Side-chain changes in a minibinder for a DUF218 domain protein

The target, a DUF218 domain-containing protein from the Parcubacteria group: MAEKDALVVVFGYGCHLTESMRRYLDRVVSFVERNNVVAIIVTGGYTNRKSAPGISEAGMMAAYLKKQGVTVPILLEKMAVTTNENLRGVARIANERRLSDRRVVVFCDNARGLKVKILARLILGHWPEIKTHKLTKGLAAKIKQLVIATPLDVLASQFPFFERMELRRKEHIMNNS

The starting binder, 69 residues long: MKMTPEIKTAVATAIAFVLIRQKRRGGLISDDDRDEILKLLAKQLRDADGADDEDIDEVIDMIRERLRQ

Predicted structure:
């Protein structure tokens, strides 16, 4: 069975092009240079509204990837602020571009890898390959993601009440960061 | 922070809950899928200061035991 070109999905990690973010996105550039990639979907909304007003995670990442010479299509999902919203947006864009049958390769921070893998199965309908990058330090942050965020996001994928609660809580964080 | 027994139990319980729920929604998770997920969990924990290989192995064993039930 011939392997189809990969659909690359890149999760944001804040709206600032830090040195860590450059290294993260350079790994995406390297992957695209070494593999058959049909398109890149960059996903992430306006999560630093105080420090980076008017800048989405996806927009910042797309600008960097273009500057680094990426020539495959870069498709932006600029509204998502939760992992569920990221993946629903990816599913929508993949469907609109007739890419839903492609091998999915996801780049994300090291604290969300497991959550993204599980939710992608629920939302995209198949298991993606996950490539993590160390953007989150500290054991406490990792434990919080595993113990609290992962179960809650899985529940939020099925029950609108949990999703609404998550969005209300995140609104405050985004408006102040 | 360090991986206390309480934290290991909390991680194992949370991840087993998620995997059991996924299994109920999507049918059986293959042994290969489970192993890939557990390898990703190990990587996620290993990247953190304060978790050593013995702590990580114990958490993974606790998850596997919960999945057998």
């Amino acid at each position: 069975m011939a392997e189809k070109d990969a659909l690359v999905v890149v999760f944001g990690y804040g709206c600032h092009l830090t040195e860590s973010m450059r290294r993260y996105l350079d790994r995406v550039v390297s992957f695209v240079e070494r593999n058959n990639v049909v398109a890149i979907i960059v996903t992430g909304g306006y999560t630093n509204r105080k420090s980076a007003p008017g800048i989405s995670e996806a927009g910042m990442m797309a600008a960097y990837l273009k500057k680094q010479g990426v020539t495959v299509p870069i498709l932006l999902e600029k509204m998502a602020v939760t992992t569920n919203e990221n993946l629903r947006g990816v599913a929508r864009i993949a469907n609109e571009r007739r890419l839903s049958d492609r091998r999915v390769v996801v780049f994300c921070d090291n604290a969300r890898g497991l959550k993204v893998k599980i939710l992608a199965r629920l939302i995209l309908g198949h298991w993606p390959e996950i490539k993590t990058h160390k953007l989150t330090k500290g054991l406490a942050a990792k434990i919080k993601q595993l113990v609290i965020a992962t179960p809650l996001d899985v529940l939020a994928s099925q029950f609108p009440f949990f999703e609404r609660m998550e969005l209300r809580r995140k609104e405050h964080i985004m408006n102040n960061s | 922070m360090k991986m206390t027994p309480e934290i290991k139990t909390a991680v194992a319980t949370a991840i087993a809950f998620v995997l059991i729920r996924q299994k109920r929604r999507g049918g059986l998770i293959s042994d290969d899928d489970r192993d890939e997920i557990l390898k990703l969990l190990a990587k996620q924990l290993r990247d953190a200061d304060g978790a050593d290989d013995e702590d990580i192995d114990e958490v993974i064993d606790m998850i596997r035991e919960r999945l057998r039930q």

The site is a largely hydrophobic, helical surface of the target. The binder's first helix lies along target Ile143, Val147, Pro151 and Val154, with its Arg21 and Arg25 reaching Gln158. Its second helix covers target Leu114 and Leu146 and meets Lys117, the loop residue Trp127 and the strand residue Ile130. Throughout, residues numbered above 100 are the target's, and the rest are the binder's.

All structures and binding outcomes here come from computer modelling, not from measurement. Each mutant is made from the running best, initially the starting binder, and is compared with it.

Mutant 1. All told, the L19Q, A48F, D49E variant is predicted to bind the target far more weakly. Leu19, in the first helix, only grazes Ile118. In the loop after the second helix, Ala48 rests against Leu139 and Lys142, and Asp49 brushes Leu139. A phenyl ring may be too bulky for the alanine's place, but the mutant has no reliable modelled pose, so its contacts cannot single out a cause. The changes are dropped.

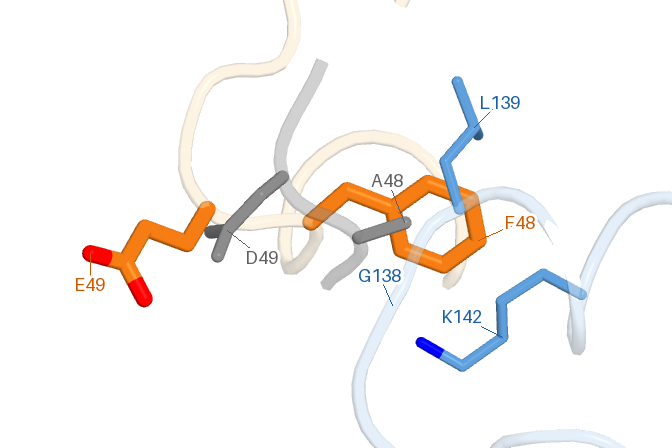
A48F and D49E laid onto the earlier pose near target Gly138, Leu139 and Lys142, with old side chains gray, new ones orange and target residues blue. Here and below, any dashes link polar atoms that lie close in one sampled model; the text follows the consensus of the predictions, so the two can differ.

Mutant 2. The binder bearing D33E is predicted to stick to the target about as well as the running best. Asp33, in the second helix, hydrogen-bonds to Trp127 and lies against it. The longer glutamate keeps the packing but trades the hydrogen bond for a salt bridge to Arg121. Elsewhere, Gln22 gains contact with Ile118, and Gln44 a backbone hydrogen bond with Lys142. The gains and the loss seem to cancel, and Asp33 stays.

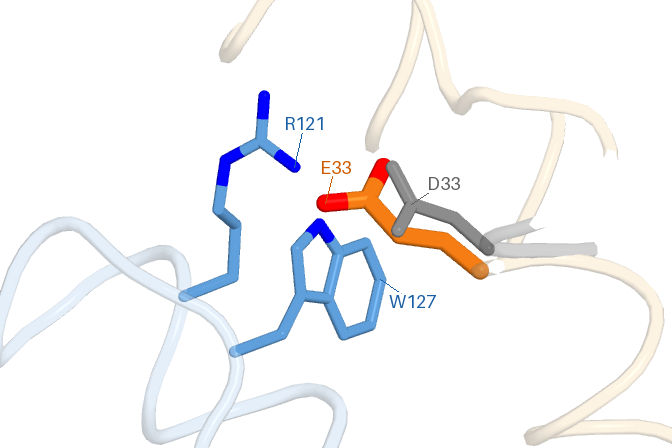
D33E beside target Arg121 and Trp127.

Mutant 3. The R25K, D33S variant's computed grip on the target is much looser than before. Arg25, in the first helix, lies against Leu122 and Gln158. Lysine keeps its charge but lacks the flat guanidinium group, while serine may be too short to meet Trp127 as Asp33 does. No dependable pose emerges to separate these possibilities, and neither change is kept.

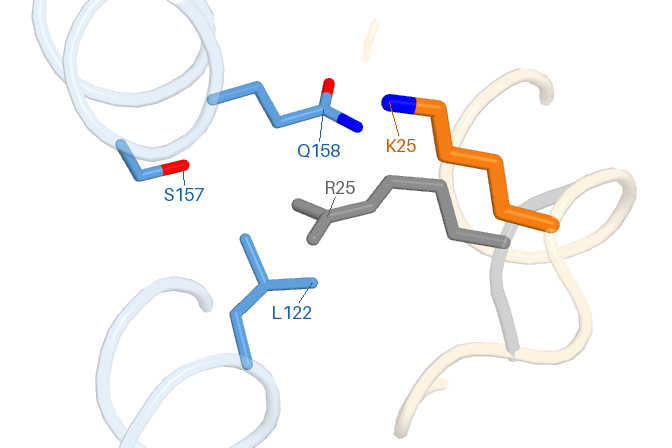
R25K laid onto the earlier pose near target Leu122, Ser157 and Gln158.

Mutant 4. Our calculations indicate that M3I with E36A strongly disfavors complex formation. Met3, in the opening loop, has only glancing contact with Leu139 and Ile143. Glu36, in the second helix, forms a salt bridge with Lys117, which alanine cannot do. That loss is a plausible cause, though the mutant cannot be placed with confidence and the isoleucine may contribute. Both changes are discarded.

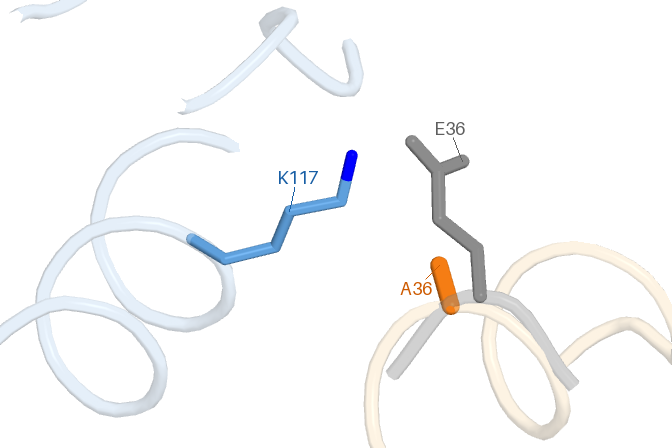
E36A laid onto the earlier pose beside target Lys117.

Mutant 5. Under I7V, D47R and A51L, the predicted affinity moves sharply downward. Ile7, in the first helix, contacts Ile143, and valine shortens its reach. The loop residues Asp47 and Ala51 sit at the fringe, the former near Asn110, Lys134 and Lys142, the latter near Leu139. An arginine beside two lysines could be repelled, but there is no trustworthy pose in which to check this. The running best stands.

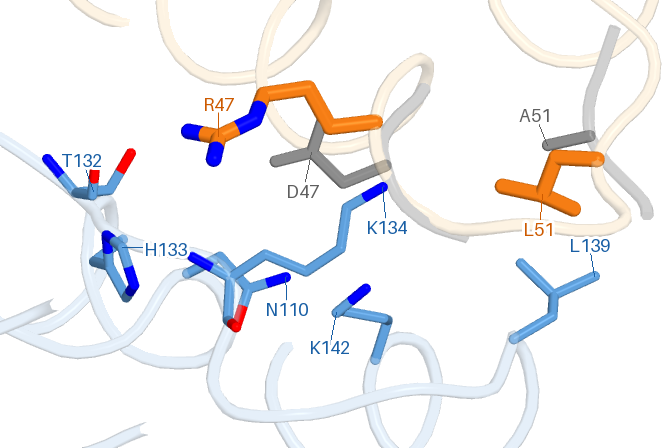
D47R and A51L laid onto the earlier pose near target Asn110, Lys134, Leu139 and Lys142.

Mutant 6. The M3L, E36K, Q44R combination is expected to leave this binder far less able to bind. Besides altering the peripheral Met3, it puts a positive charge opposite Lys117. It also replaces Gln44, whose amide, on the second helix, hydrogen-bonds to the backbone of Ala111 and Leu114. Arginine is longer and cannot accept hydrogen bonds as an amide does. Either repulsion or poor fit could matter; the pose is too uncertain to say. Nothing is carried forward.

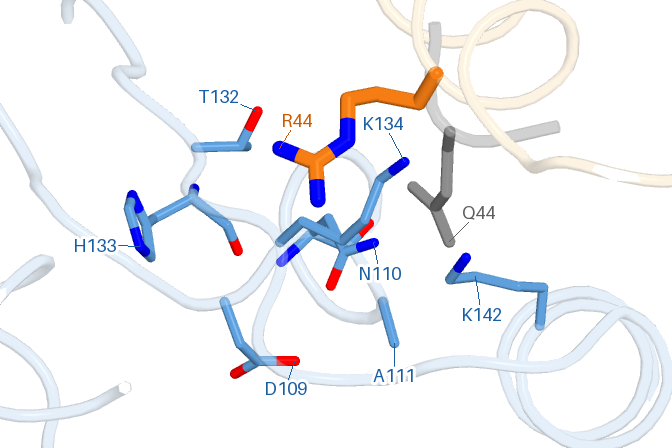
Q44R laid onto the earlier pose near target Asn110, Ala111, Thr132 and Lys142.

Mutant 7. All told, the V18S variant is predicted to bind much more weakly. Val18, in the first helix, nestles among Ile118, Thr150, Pro151 and Val154. Serine is smaller and polar, and the model finds no convincing pose with it. Because the change comes alone, it accounts for the loss. We infer that this particular design, with these neighboring side chains, depends on the valine's hydrophobic packing. Val18 stays.

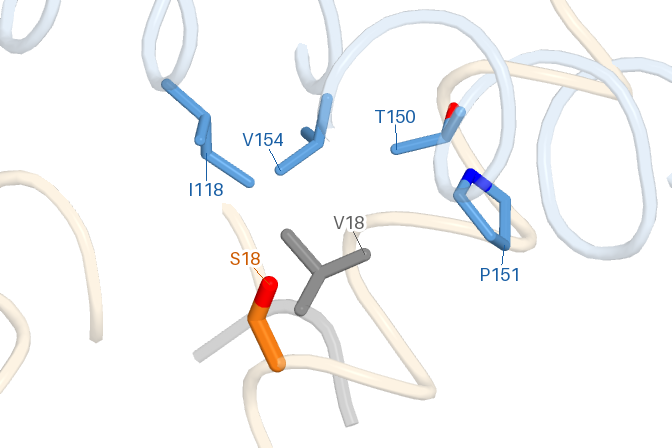
V18S laid onto the earlier pose among target Ile118, Thr150, Pro151 and Val154.

Mutant 8. The binder bearing V11I, R21E and G26S is predicted to stick far worse than the running best. Val11 fits against Ile143 and Val147, where an extra carbon might crowd. Arg21 lies across Leu155, Gln158 and Phe159 and hydrogen-bonds to Gln158; glutamate brings a carboxylate to this partly nonpolar patch. Gly26, in the loop between the helices, has no steady target contact. Lacking a credible pose, we cannot apportion the loss, and all three are dropped.

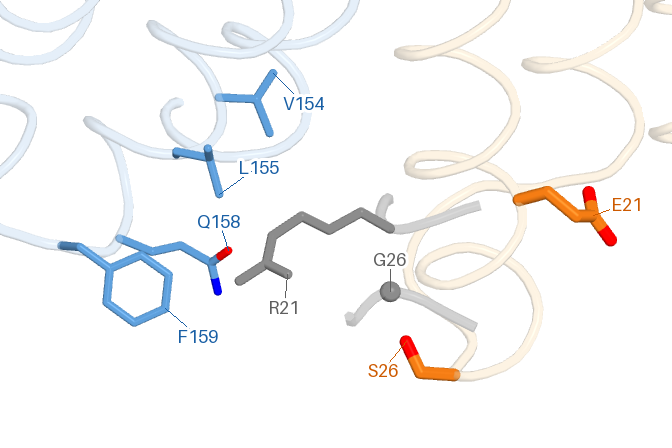
R21E and G26S laid onto the earlier pose, with target Val154, Leu155, Gln158 and Phe159.

Mutant 9. The M3Y, R25H, A51T variant's modelled grip is much looser than before. Two changes enlarge loop residues that only skim Leu139. The third puts a shorter, mostly neutral histidine where arginine reaches Leu122 and Gln158. Again no pose is well defined. Together with mutant 3, this suggests that Arg25 is useful, though neither mutant tests it alone. The running best is unchanged.

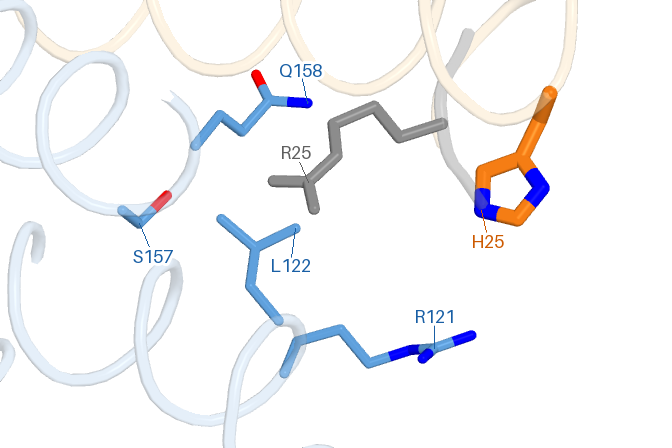
R25H laid onto the earlier pose near target Arg121, Leu122, Ser157 and Gln158.

Mutant 10. Our calculations indicate that R21V favors complex formation. Position 21 gives up its contacts with Leu155, Gln158 and Phe159, including the hydrogen bond, and the valine settles against Val154. Arg25 now hydrogen-bonds to Gln158, and Gln22 gains contact with Ile118 and Trp127, while Leu40 loses Gly113. A compact nonpolar side chain seems to suit this spot better than a long charged one, with Arg25 taking over the polar role. This mutant becomes the running best.

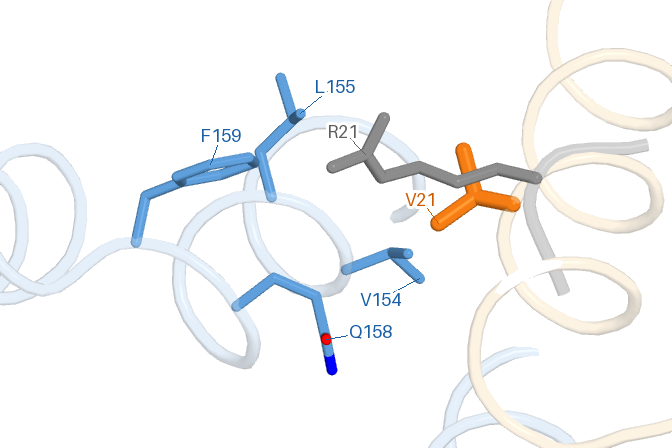
R21V with target Val154, Leu155, Gln158 and Phe159.

Mutant 11. Under L19Q and I37V, the computed affinity falls steeply. Ile37, in the second helix, touches Leu114, Ile118 and Trp127, and valine offers this hydrophobic cluster one carbon fewer. Leu19 only grazes Ile118, yet this is the second large loss to include L19Q, so a polar group may be unwelcome there. With no reliable pose, the cause remains open. Both changes are set aside.

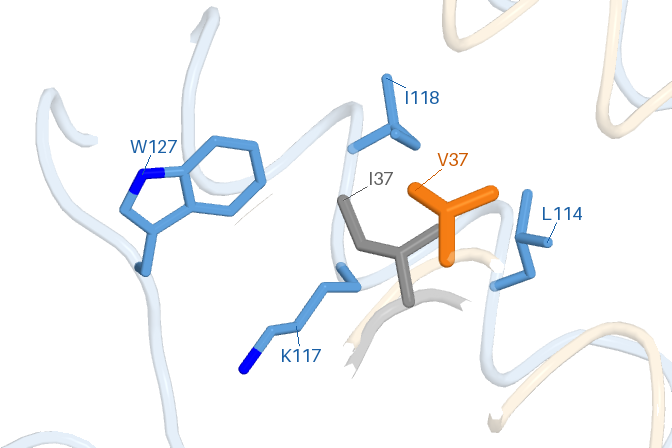
I37V laid onto the earlier pose near target Leu114, Lys117, Ile118 and Trp127.

Mutant 12. The G26K, E36D pair is expected to leave the binder much less able to bind. In the running best, the backbone of Gly26 hydrogen-bonds to Arg121; Lys26 makes no lasting target contact. Asp36 keeps the negative charge but loses the salt bridge and hardly reaches Lys117. Contacts of Val11 with Ile143, Gln22 with Ile118 and Ile29 with Trp127 also disappear. The loop may need glycine's conformational freedom, the bridge may need glutamate's length, or both. Neither change is kept.

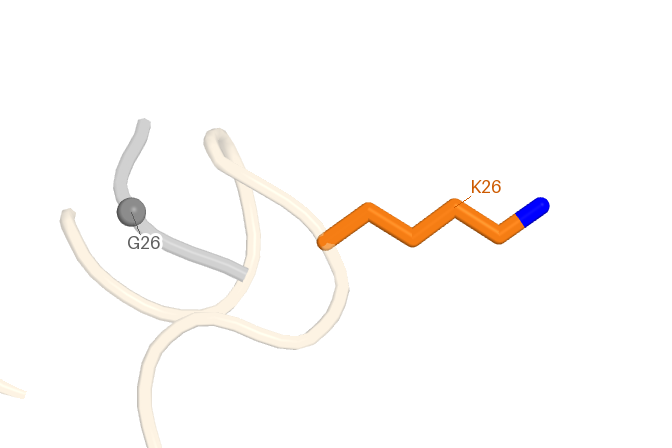
G26K, with the old binder laid onto the new pose and no target residue close enough to draw.

Mutant 13. All told, the Q22L, D33M, I37R variant is predicted to bind far more weakly. Gln22, in the first helix, lies against Ile118, Leu122 and Trp127, chemically reasonable company for leucine. Methionine gives up the carboxylate with which Asp33 bonds to Trp127. Arginine puts a charge into the hydrophobic cluster around Ile37, near Lys117. That looks the likeliest problem, but no firm pose is available to support the inference. The running best stands.

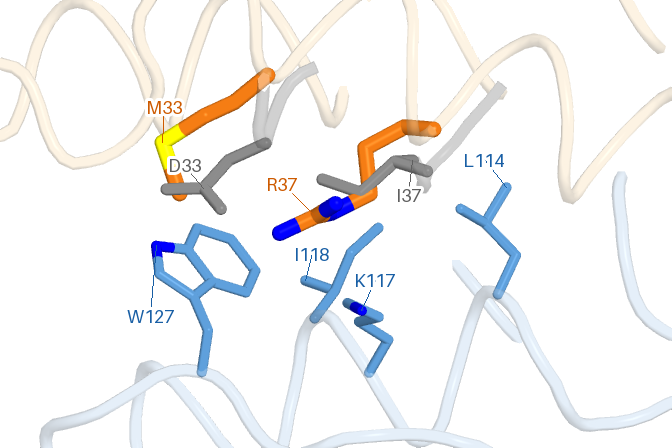
I37R and D33M with target Leu114, Lys117, Ile118 and Trp127.

Mutant 14. The binder bearing I15V and L40I is predicted to stick better than the running best. In the first helix, Val15 keeps the isoleucine's contact with Leu114 but loses Leu146. In the second, Ile40 keeps the leucine's contacts with Leu114, Lys117 and Ile130 and adds Gly113. Both positions remain hydrophobic, so the gain may reflect a better match of shapes around Leu114, though we cannot credit either change separately. Both are carried forward in the new running best.

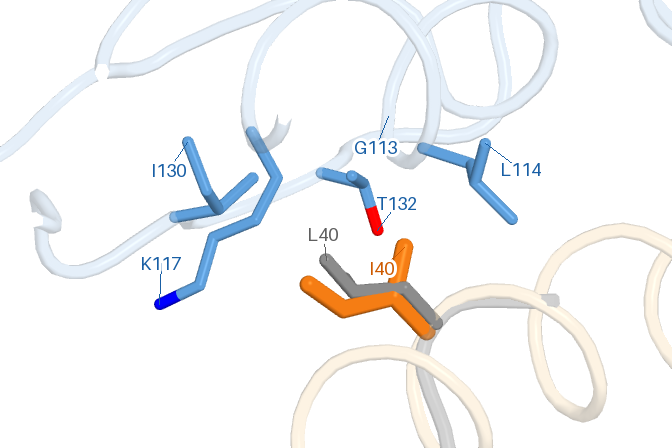
L40I among target Gly113, Leu114, Lys117, Ile130 and Thr132.

Mutant 15. The I7Q, V18S, Q22L variant's predicted grip is tighter than before. Gln7 still contacts Ile143. Ser18 only brushes the four residues that valine packed against. Leu22 meets the same partners as glutamine, Ile118, Arg121, Leu122 and Trp127, now with a wholly nonpolar side chain. Met3 shifts from Leu139 to Ile143, Val11 gains Leu146 and Ala14 gains Pro151, while Met1 loses Ala140 and Ile37 loses Lys117. Recall that V18S alone is very costly in the starting binder. Perhaps Val21 and Leu22 now supply enough hydrophobic anchoring nearby, but no change is isolated here. All three are kept.

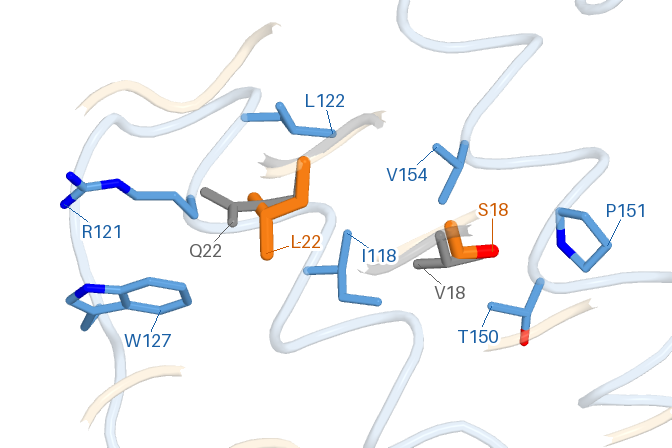
Q22L and V18S with target Ile118, Arg121, Leu122, Trp127, Thr150, Pro151 and Val154.

Mutant 15 is the best design overall. It carries I7Q, I15V, V18S, R21V, Q22L and L40I, has a confidently modelled interface, and is predicted to bind far better than the starting binder.

Its sequence: MKMTPEQKTAVATAVAFSLIVLKRRGGLISDDDRDEILKILAKQLRDADGADDEDIDEVIDMIRERLRQ

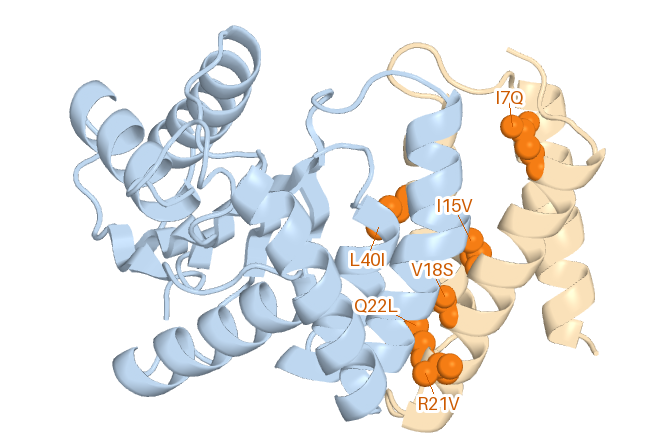
The whole final complex, with the target pale blue, the binder pale orange and side chains that differ from the start as orange spheres.

For this target, the predictions favor two helices presenting small and medium nonpolar side chains. Binder Ala10, Val11 and Ala14 follow the surface formed by Ile143, Val147 and Pro151, and Phe17 adds contact with Pro151 and Leu155. Val15, Ile40 and Leu41 surround Leu114, while Leu22 and Ile37 meet Trp127. The clearest single preference is for valine over arginine at position 21, facing Val154. Position 18 depends on context: it needs valine rather than serine in the starting binder, yet accepts serine in the final one.

Around this core, the favored designs keep a few polar anchors: Arg25 for Gln158, an acidic residue at 33 near Trp127 and Arg121, Gln44 for the backbone around Ala111 and Leu114, and Gly26 in the loop that bonds to Arg121. Every mutant that replaces Glu36 fares badly, although its salt bridge to Lys117 is absent from the final model.

The predictions caution against positive charge at 36, 37, 44 or 47, near the target's lysines, against glutamine at 19, and against bulk at 48 and 51. These warnings all come from combined changes, so they are best treated as provisional.